Scientist: The target is a DUF192 domain-containing protein from Chitinophagaceae: MNKLVITFCILLLSSVASAQPTEVQAKKLQGYFFSGSDAMLKDGPNCFVITKKQEFEKLFGKGRADTPNFSKEWMLVLLMPATKKDIQLEFNRISMKAGTFVEVYCDFNKLRGKMLTYETNPIAVCTIPRFEKVKTINFYEERKKGLELVTSVEVKH

The starting minibinder is: NDREEAIAIIRRELSGADREELDAILAAAHAMFRYLRRHGGDSDESNEMKNFLQPLMYVLQQLLQ

Backbone model:
Amino acid sequence: MNKLVITFCILLLSSVASAQPTEVQAKKLQGYFFSGSDAMLKDGPNCFVITKKQEFEKLFGKGRADTPNFSKEWMLVLLMPATKKDIQLEFNRISMKAGTFVEVYCDFNKLRGKMLTYETNPIAVCTIPRFEKVKTINFYEERKKGLELVTSVEVKH
Amino acid sequence: NDREEAIAIIRRELSGADREELDAILAAAHAMFRYLRRHGGDSDESNEMKNFLQPLMYVLQQLLQ
Repeated sequence: MNKLVITFCILLLSSVASAQPTEVQAKKLQGYFFSGSDAMLKDGPNCFVITKKQEFEKLFGKGRADTPNFSKEWMLVLLMPATKKDIQLEFNRISMKAGTFVEVYCDFNKLRGKMLTYETNPIAVCTIPRFEKVKTINFYEERKKGLELVTSVEVKH
Repeated sequence: NDREEAIAIIRRELSGADREELDAILAAAHAMFRYLRRHGGDSDESNEMKNFLQPLMYVLQQLLQ
């Protein structure tokens, strides 16, 4: 009786531990500015996964020395429509779930206080390693009331 | 690399500017960048200007923090 209960508890704890998401290491980047068409952006939060140079050029323009090596990494981009609000977009955390999903938790609502004298597209950029088995990247907005799925992006290898 | 070199040059050239001057330059740079994004097309000259304006705006934002 006691041995069976202990074995069941160990199996249950092992199952919970093996189901835990693992942290994905991201390299946050600065100095990127949206160079694409305003028509690419919807109202509210926009999220992009860039896996190829051509996709990078649509958002950031051609001839950039700071273009990532897409054979080794992917770029994640958070963007907002043009505004004079000084919105700080953040990647709060990034995790791997079940080896096939990358879960991206974002803040789109952090204001730095004063209005800008110019319009800009609030932006945050990071790179993550390329993952051969990942098929989907899910972007969530973290709010006080909980998580809201912003978009789900199918990864193009 | 070219980006790090451009940043260093811009930072040196802006070292004498006060905060009001930096604010004005940053606003003008964003206005020019937005104009070129909308109207400049894909010419070599337009792309060169947009590529210069990006490290310029980056350095200005850092200096104004």

Colleague: Every structure and outcome here is a computed prediction, with nothing measured in a lab.

Scientist: Does mutating the binder's Ala27 to Leu, Gln54 to Trp and Met57 to Phe make it a weaker binder?

Colleague: Yes, it is predicted to be weaker. Gln54 and Met57 originally rest against target Phe33, and Gln54 hydrogen-bonds to target Arg64. Bulkier side chains may crowd this patch, but the variant has no reliable pose to confirm that.

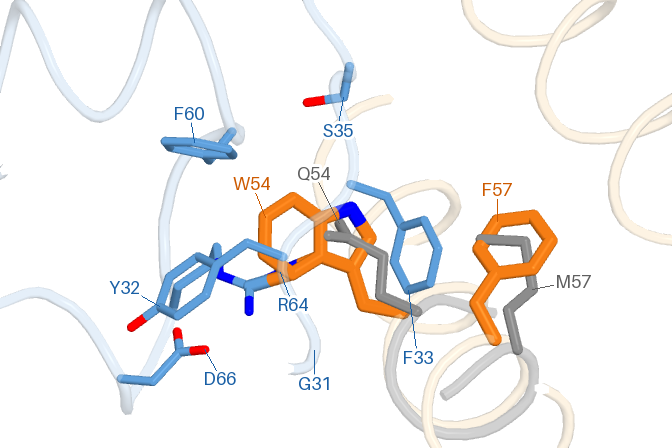
Gln54 to Trp and Met57 to Phe near target Phe33 and Arg64, with old side chains gray, new ones orange and target residues blue. Dashes in these pictures mark polar contacts in a single prediction; the text goes by what most predictions agree on, which may be fewer bonds.

Scientist: What do Arg3 to Trp, Gln54 to Lys and Met57 to Lys do to the interaction?

Colleague: They loosen the predicted interaction. The binder's placement becomes uncertain. Two lysines may suit the nonpolar ring of target Phe33 poorly, though no single mutation can be blamed.

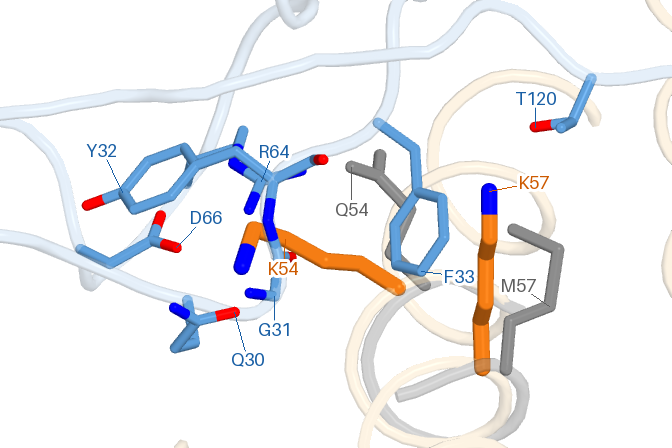
Gln54 to Lys and Met57 to Lys, laid onto the earlier pose near target Phe33 and Arg64.

Scientist: Tell me if Ala8 to Glu compromises binding.

Colleague: No, predicted binding is about the same. Neither side chain at this first-helix position steadily touches the target, and the starting design remains the current lead.

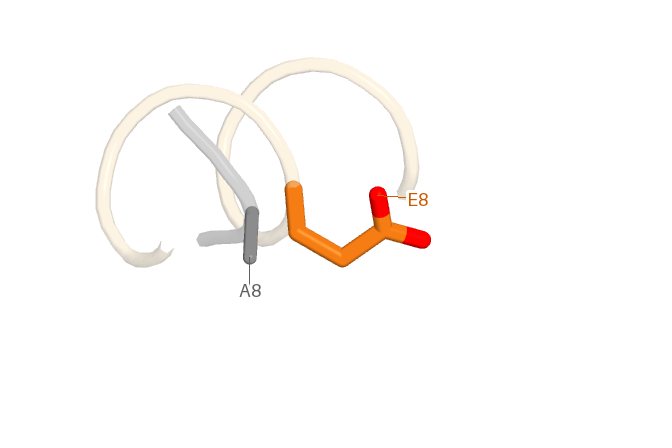
Ala8 to Glu, with no target residue close enough to draw.

Scientist: Is Arg3 to Trp alone an upgrade?

Colleague: Yes, a predicted upgrade, and it becomes the current lead. Arg3 makes a salt bridge with target Asp66 and a hydrogen bond to the target's Gln30 backbone, but sits near the like charge of target Arg64. Trp instead lies against target Gly31. Covering glycine with a flat ring and removing the repulsion may outweigh the lost bonds.

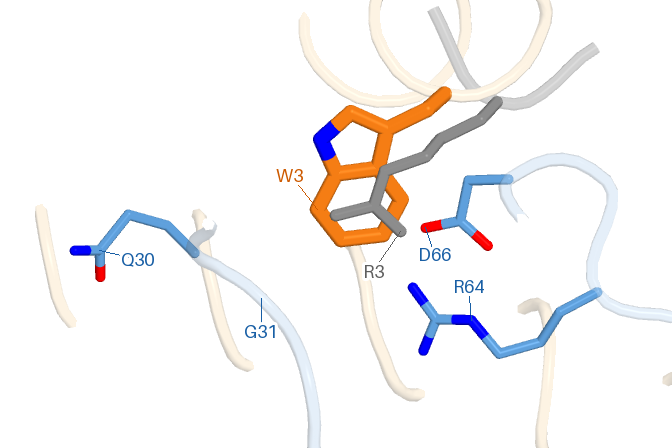
Arg3 to Trp beside target Gln30, Gly31, Arg64 and Asp66.

Scientist: With binder Phe33 to Leu and Tyr58 to Leu, would binding suffer?

Colleague: Yes, it is expected to suffer. Binder position 33, on the second helix, trades target Phe33 and Phe34 for Ser35. Position 58, on the third, keeps target Gln30 and Gly31 but also loses target Phe33. Reduced aromatic packing is a plausible cause.

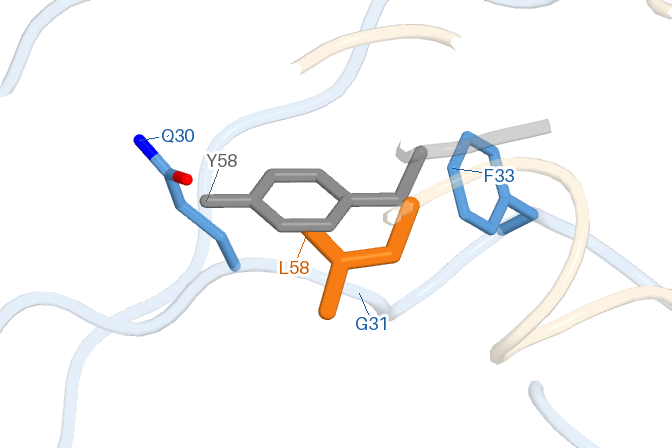
Tyr58 to Leu beside target Gln30, Gly31 and Phe33.

Scientist: Label binder Phe33 to Gln with Tyr58 to Phe as gain, loss or neutral.

Colleague: A large predicted loss, with no dependable pose. Gln puts a polar amide where a ring meets target Phe33 and Phe34, while binder position 58 loses its hydroxyl. Either could matter.

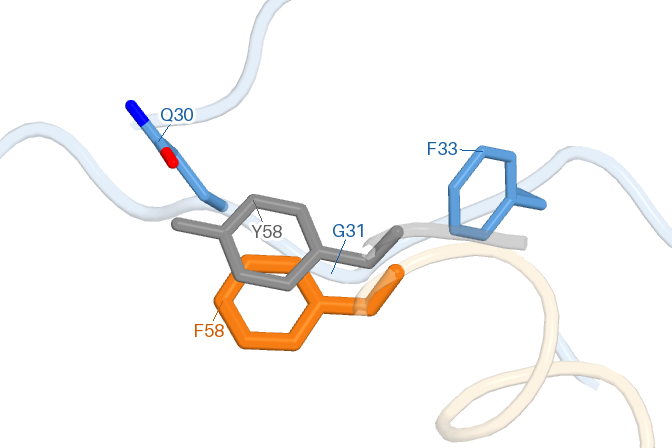
Tyr58 to Phe beside target Gln30, Gly31 and Phe33.

Scientist: Do Asn51 to Gln and Gln54 to Tyr weaken the binder?

Colleague: Yes, the prediction is a weaker binder. Asn51 hydrogen-bonds to the target backbone at Lys62 and Gly63, and Gln54 to target Arg64 and the target's Phe33 backbone. The replacements still pack but lose those bonds, although Tyr54 gains one to the backbone of target Phe60. The original amides seem to fit these polar groups better.

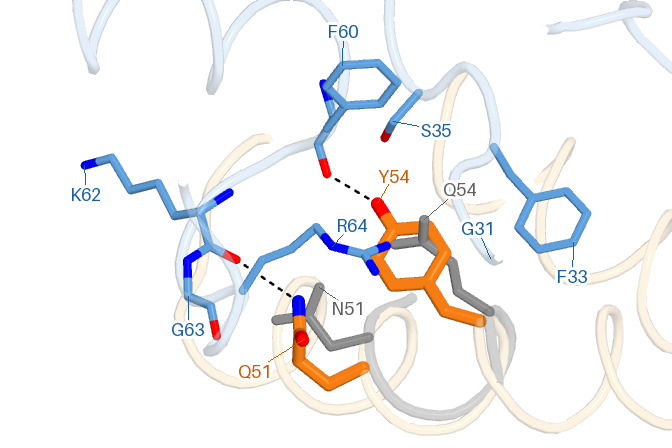
Asn51 to Gln and Gln54 to Tyr among target Phe33, Phe60, Lys62, Gly63 and Arg64.

Scientist: Say what Asp2 to Pro and Pro55 to Ala do to the interaction.

Colleague: They tighten it greatly in the prediction, and both join the current lead. Pro2 settles against target Ala65, which Asp only grazes. Ala55 has no steady target contact, but removing a proline may stabilize the third helix. Binder Trp3 also reaches target Arg64, and binder Arg37 gains hydrogen bonds to target Phe34 and Asn121. The two mutations' shares cannot be separated.

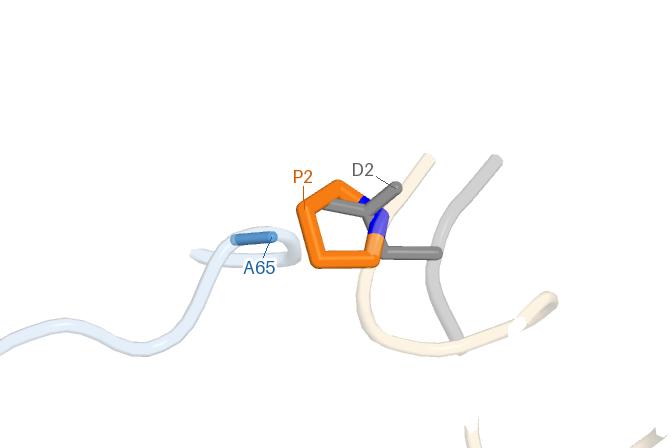
Asp2 to Pro beside target Ala65.

Scientist: Do binder Phe33 to Met and Gln61 to Glu compromise binding?

Colleague: They don't; they strengthen predicted binding and are carried forward. Met33 keeps only target Ser35, and Glu61 lies against target Phe33 as Gln did. Binder Ala27 and His30 now reach target Tyr118 and Thr120, respectively. Those contacts also appear in the weaker Leu33 variant, so they don't fully explain the gain.

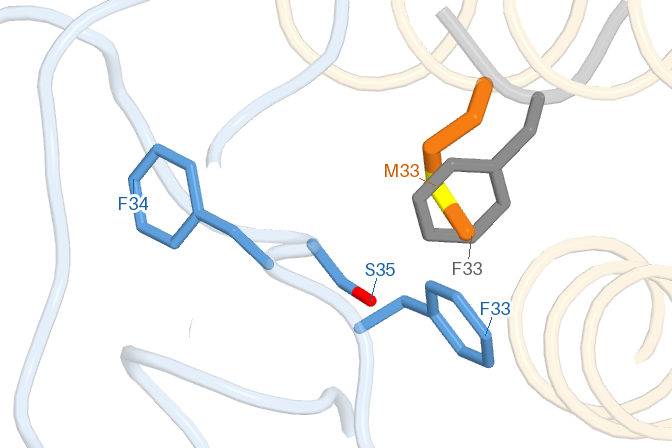
Binder Phe33 to Met beside target Phe33, Phe34 and Ser35.

Scientist: Is Pro2 to Gln with Met57 to Gln an upgrade?

Colleague: No, a steep predicted downgrade, and the binder cannot be placed with confidence. Polar amides replace the nonpolar side chains covering target Ala65 and Phe33, which probably costs hydrophobic contact.

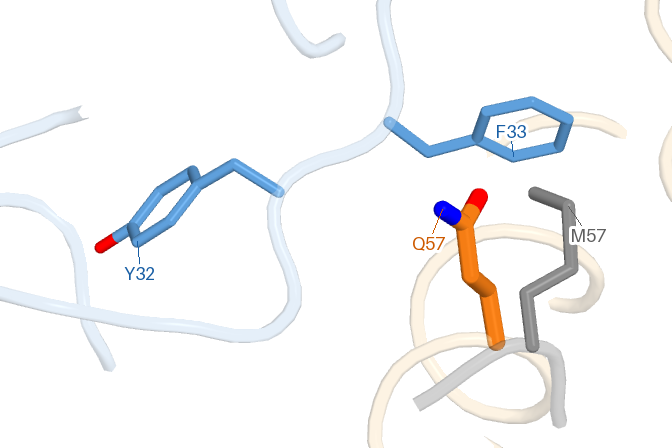
Met57 to Gln beside target Tyr32 and Phe33.

Scientist: Would binding suffer with Leu26 to Ile, Arg38 to Glu and Asp42 to Gly?

Colleague: Yes, modelled binding suffers badly. Ile26 still meets target Tyr118, but binder Glu38 brings a negative charge near target Asp38, and Gly42 removes the binder loop's salt bridge to target Lys62. The charge changes look the likelier causes.

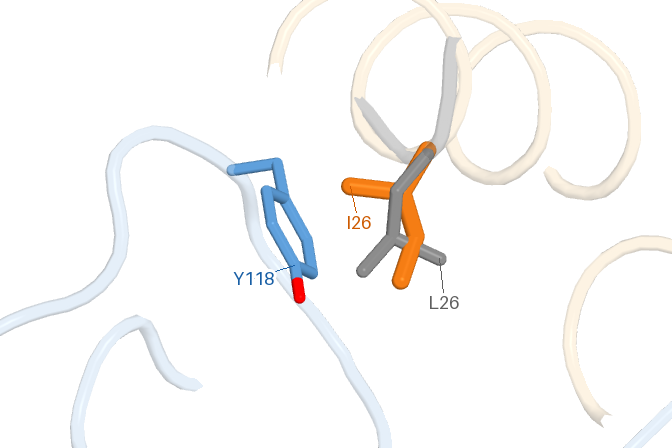
Leu26 to Ile beside target Tyr118.

Scientist: Gain, loss or neutral for Trp3 to Ile with Met33 to Ile?

Colleague: A large computed loss, leaving no trustworthy pose. Ile may cover target Gly31 and Arg64 less well than Trp, and its branched shape may fit against target Ser35 worse than flexible Met.

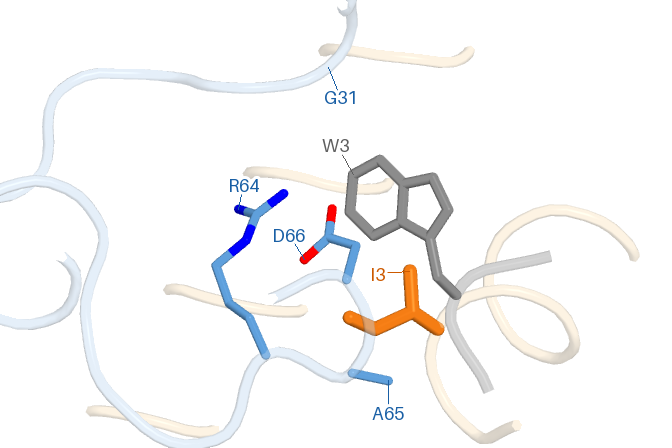
Trp3 to Ile near target Gly31 and Arg64.

Scientist: Do Ala24 to Arg, His30 to Tyr and Leu64 to Met make a weaker binder?

Colleague: Not weaker; it is predicted to be stronger, and becomes the current lead. Tyr30 lies against target Tyr118 and Thr120 as His did, perhaps covering them more fully. Hydrogen bonds appear from binder Asp23 to target Tyr118 and from binder Gln62 to target Gln30. Binder positions 24 and 64 make no lasting target contact, but could help indirectly.

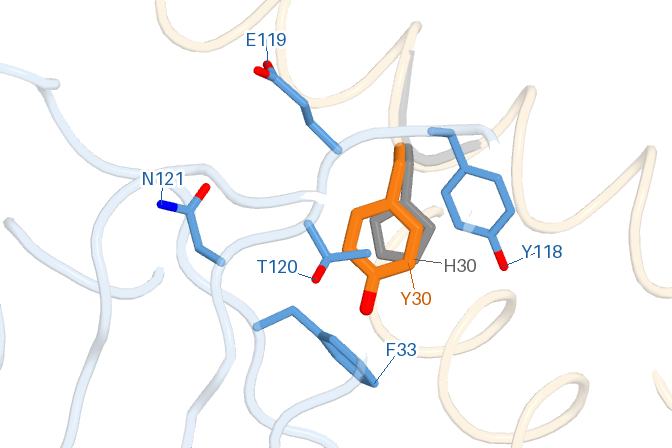
His30 to Tyr near target Phe33, Tyr118 and Thr120.

Scientist: What do Arg34 to Lys, Arg37 to Gln and Glu61 to Arg do to the interaction?

Colleague: They loosen it sharply in the prediction, and the pose is unresolved. In the current lead, Arg37 lies along target Phe34 and Ser35, bonds to the target's Gly36 backbone and pairs with target Asp38. Neutral Gln cannot keep that salt bridge. Arg34 only brushes target Glu119, but replacing Glu61 beside target Phe33 may add to the damage.

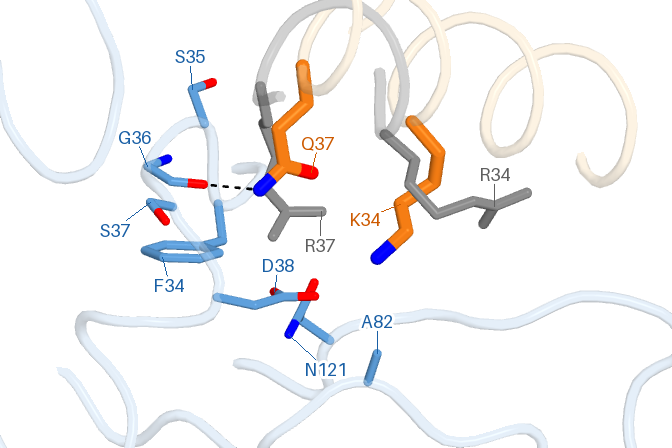
Arg37 to Gln and Arg34 to Lys near target Phe34, Ser35, Gly36 and Asp38.

Scientist: Tell me if Tyr58 to Ala and Glu61 to Ala compromise binding.

Colleague: Yes, predicted binding is severely compromised. No convincing pose emerges, but alanines are probably too short to keep Tyr58's contact with target Gln30 and Gly31, or Glu61's with target Phe33.

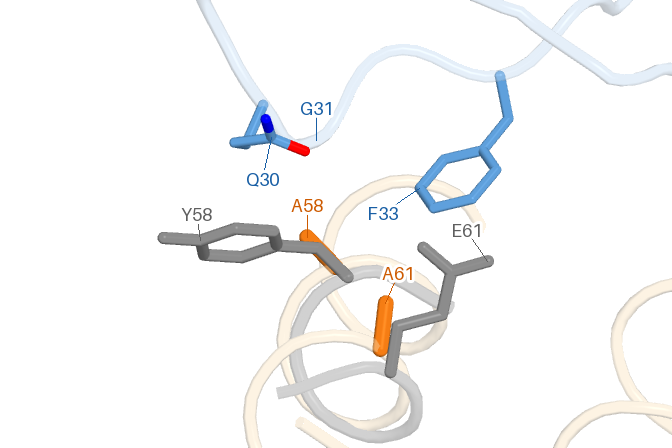
Tyr58 to Ala and Glu61 to Ala beside target Gln30, Gly31 and Phe33.

Scientist: Is Leu26 to Trp with Glu61 to Met an upgrade?

Colleague: No, a major predicted downgrade. Trp may be too large for Leu's place against target Tyr118, and Met changes the chemistry beside target Phe33. Without a reliable pose, the cause stays open.

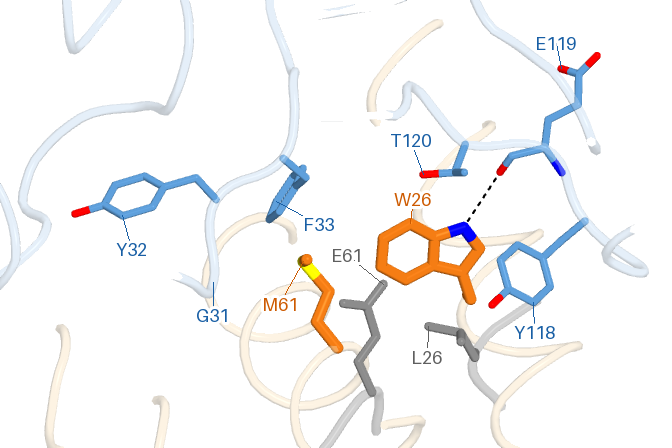
Leu26 to Trp and Glu61 to Met near target Tyr118 and Phe33.

Scientist: Which design comes out best overall?

Colleague: The one carrying Asp2 to Pro, Arg3 to Trp, Ala24 to Arg, His30 to Tyr, Phe33 to Met, Pro55 to Ala, Gln61 to Glu and Leu64 to Met. It is predicted to bind far better than the start, with a confidently modelled interface: NPWEEAIAIIRRELSGADREELDRILAAAYAMMRYLRRHGGDSDESNEMKNFLQALMYVLEQLMQ

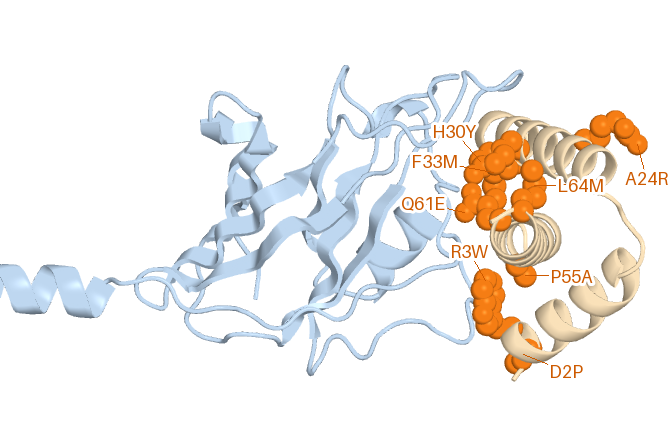
The final complex, with the target pale blue, the binder pale orange and mutated side chains as orange spheres.

Scientist: What does this target want from a binder?

Colleague: The predictions favor close packing over its loops. That means a broad ring at binder position 3 against target Gly31 and Arg64, and binder Pro2 against target Ala65. Target Phe33 is covered by the binder's Gln54, nonpolar Met57 and Glu61, with binder Tyr58 alongside on target Gln30 and Gly31. Target Tyr118 takes a medium aliphatic side chain at binder position 26 and an aromatic one at 30, while the binder's flexible Met33 meets target Ser35.

They also favor matched polar groups: binder Asn51 and Gln54 bonding to the target backbone, positive binder Arg37 and Arg38 facing target Asp38, and negative binder Asp42 facing target Lys62.

They disfavor variants that remove or reverse those charges, put bulky rings or lysines at binder positions 54 and 57, make 57 polar, or trim the rings at 3 and 58. Proline within the third helix may also be best avoided. Only Trp3 shows its benefit in isolation, so the other preferences are inferred from mutations made together.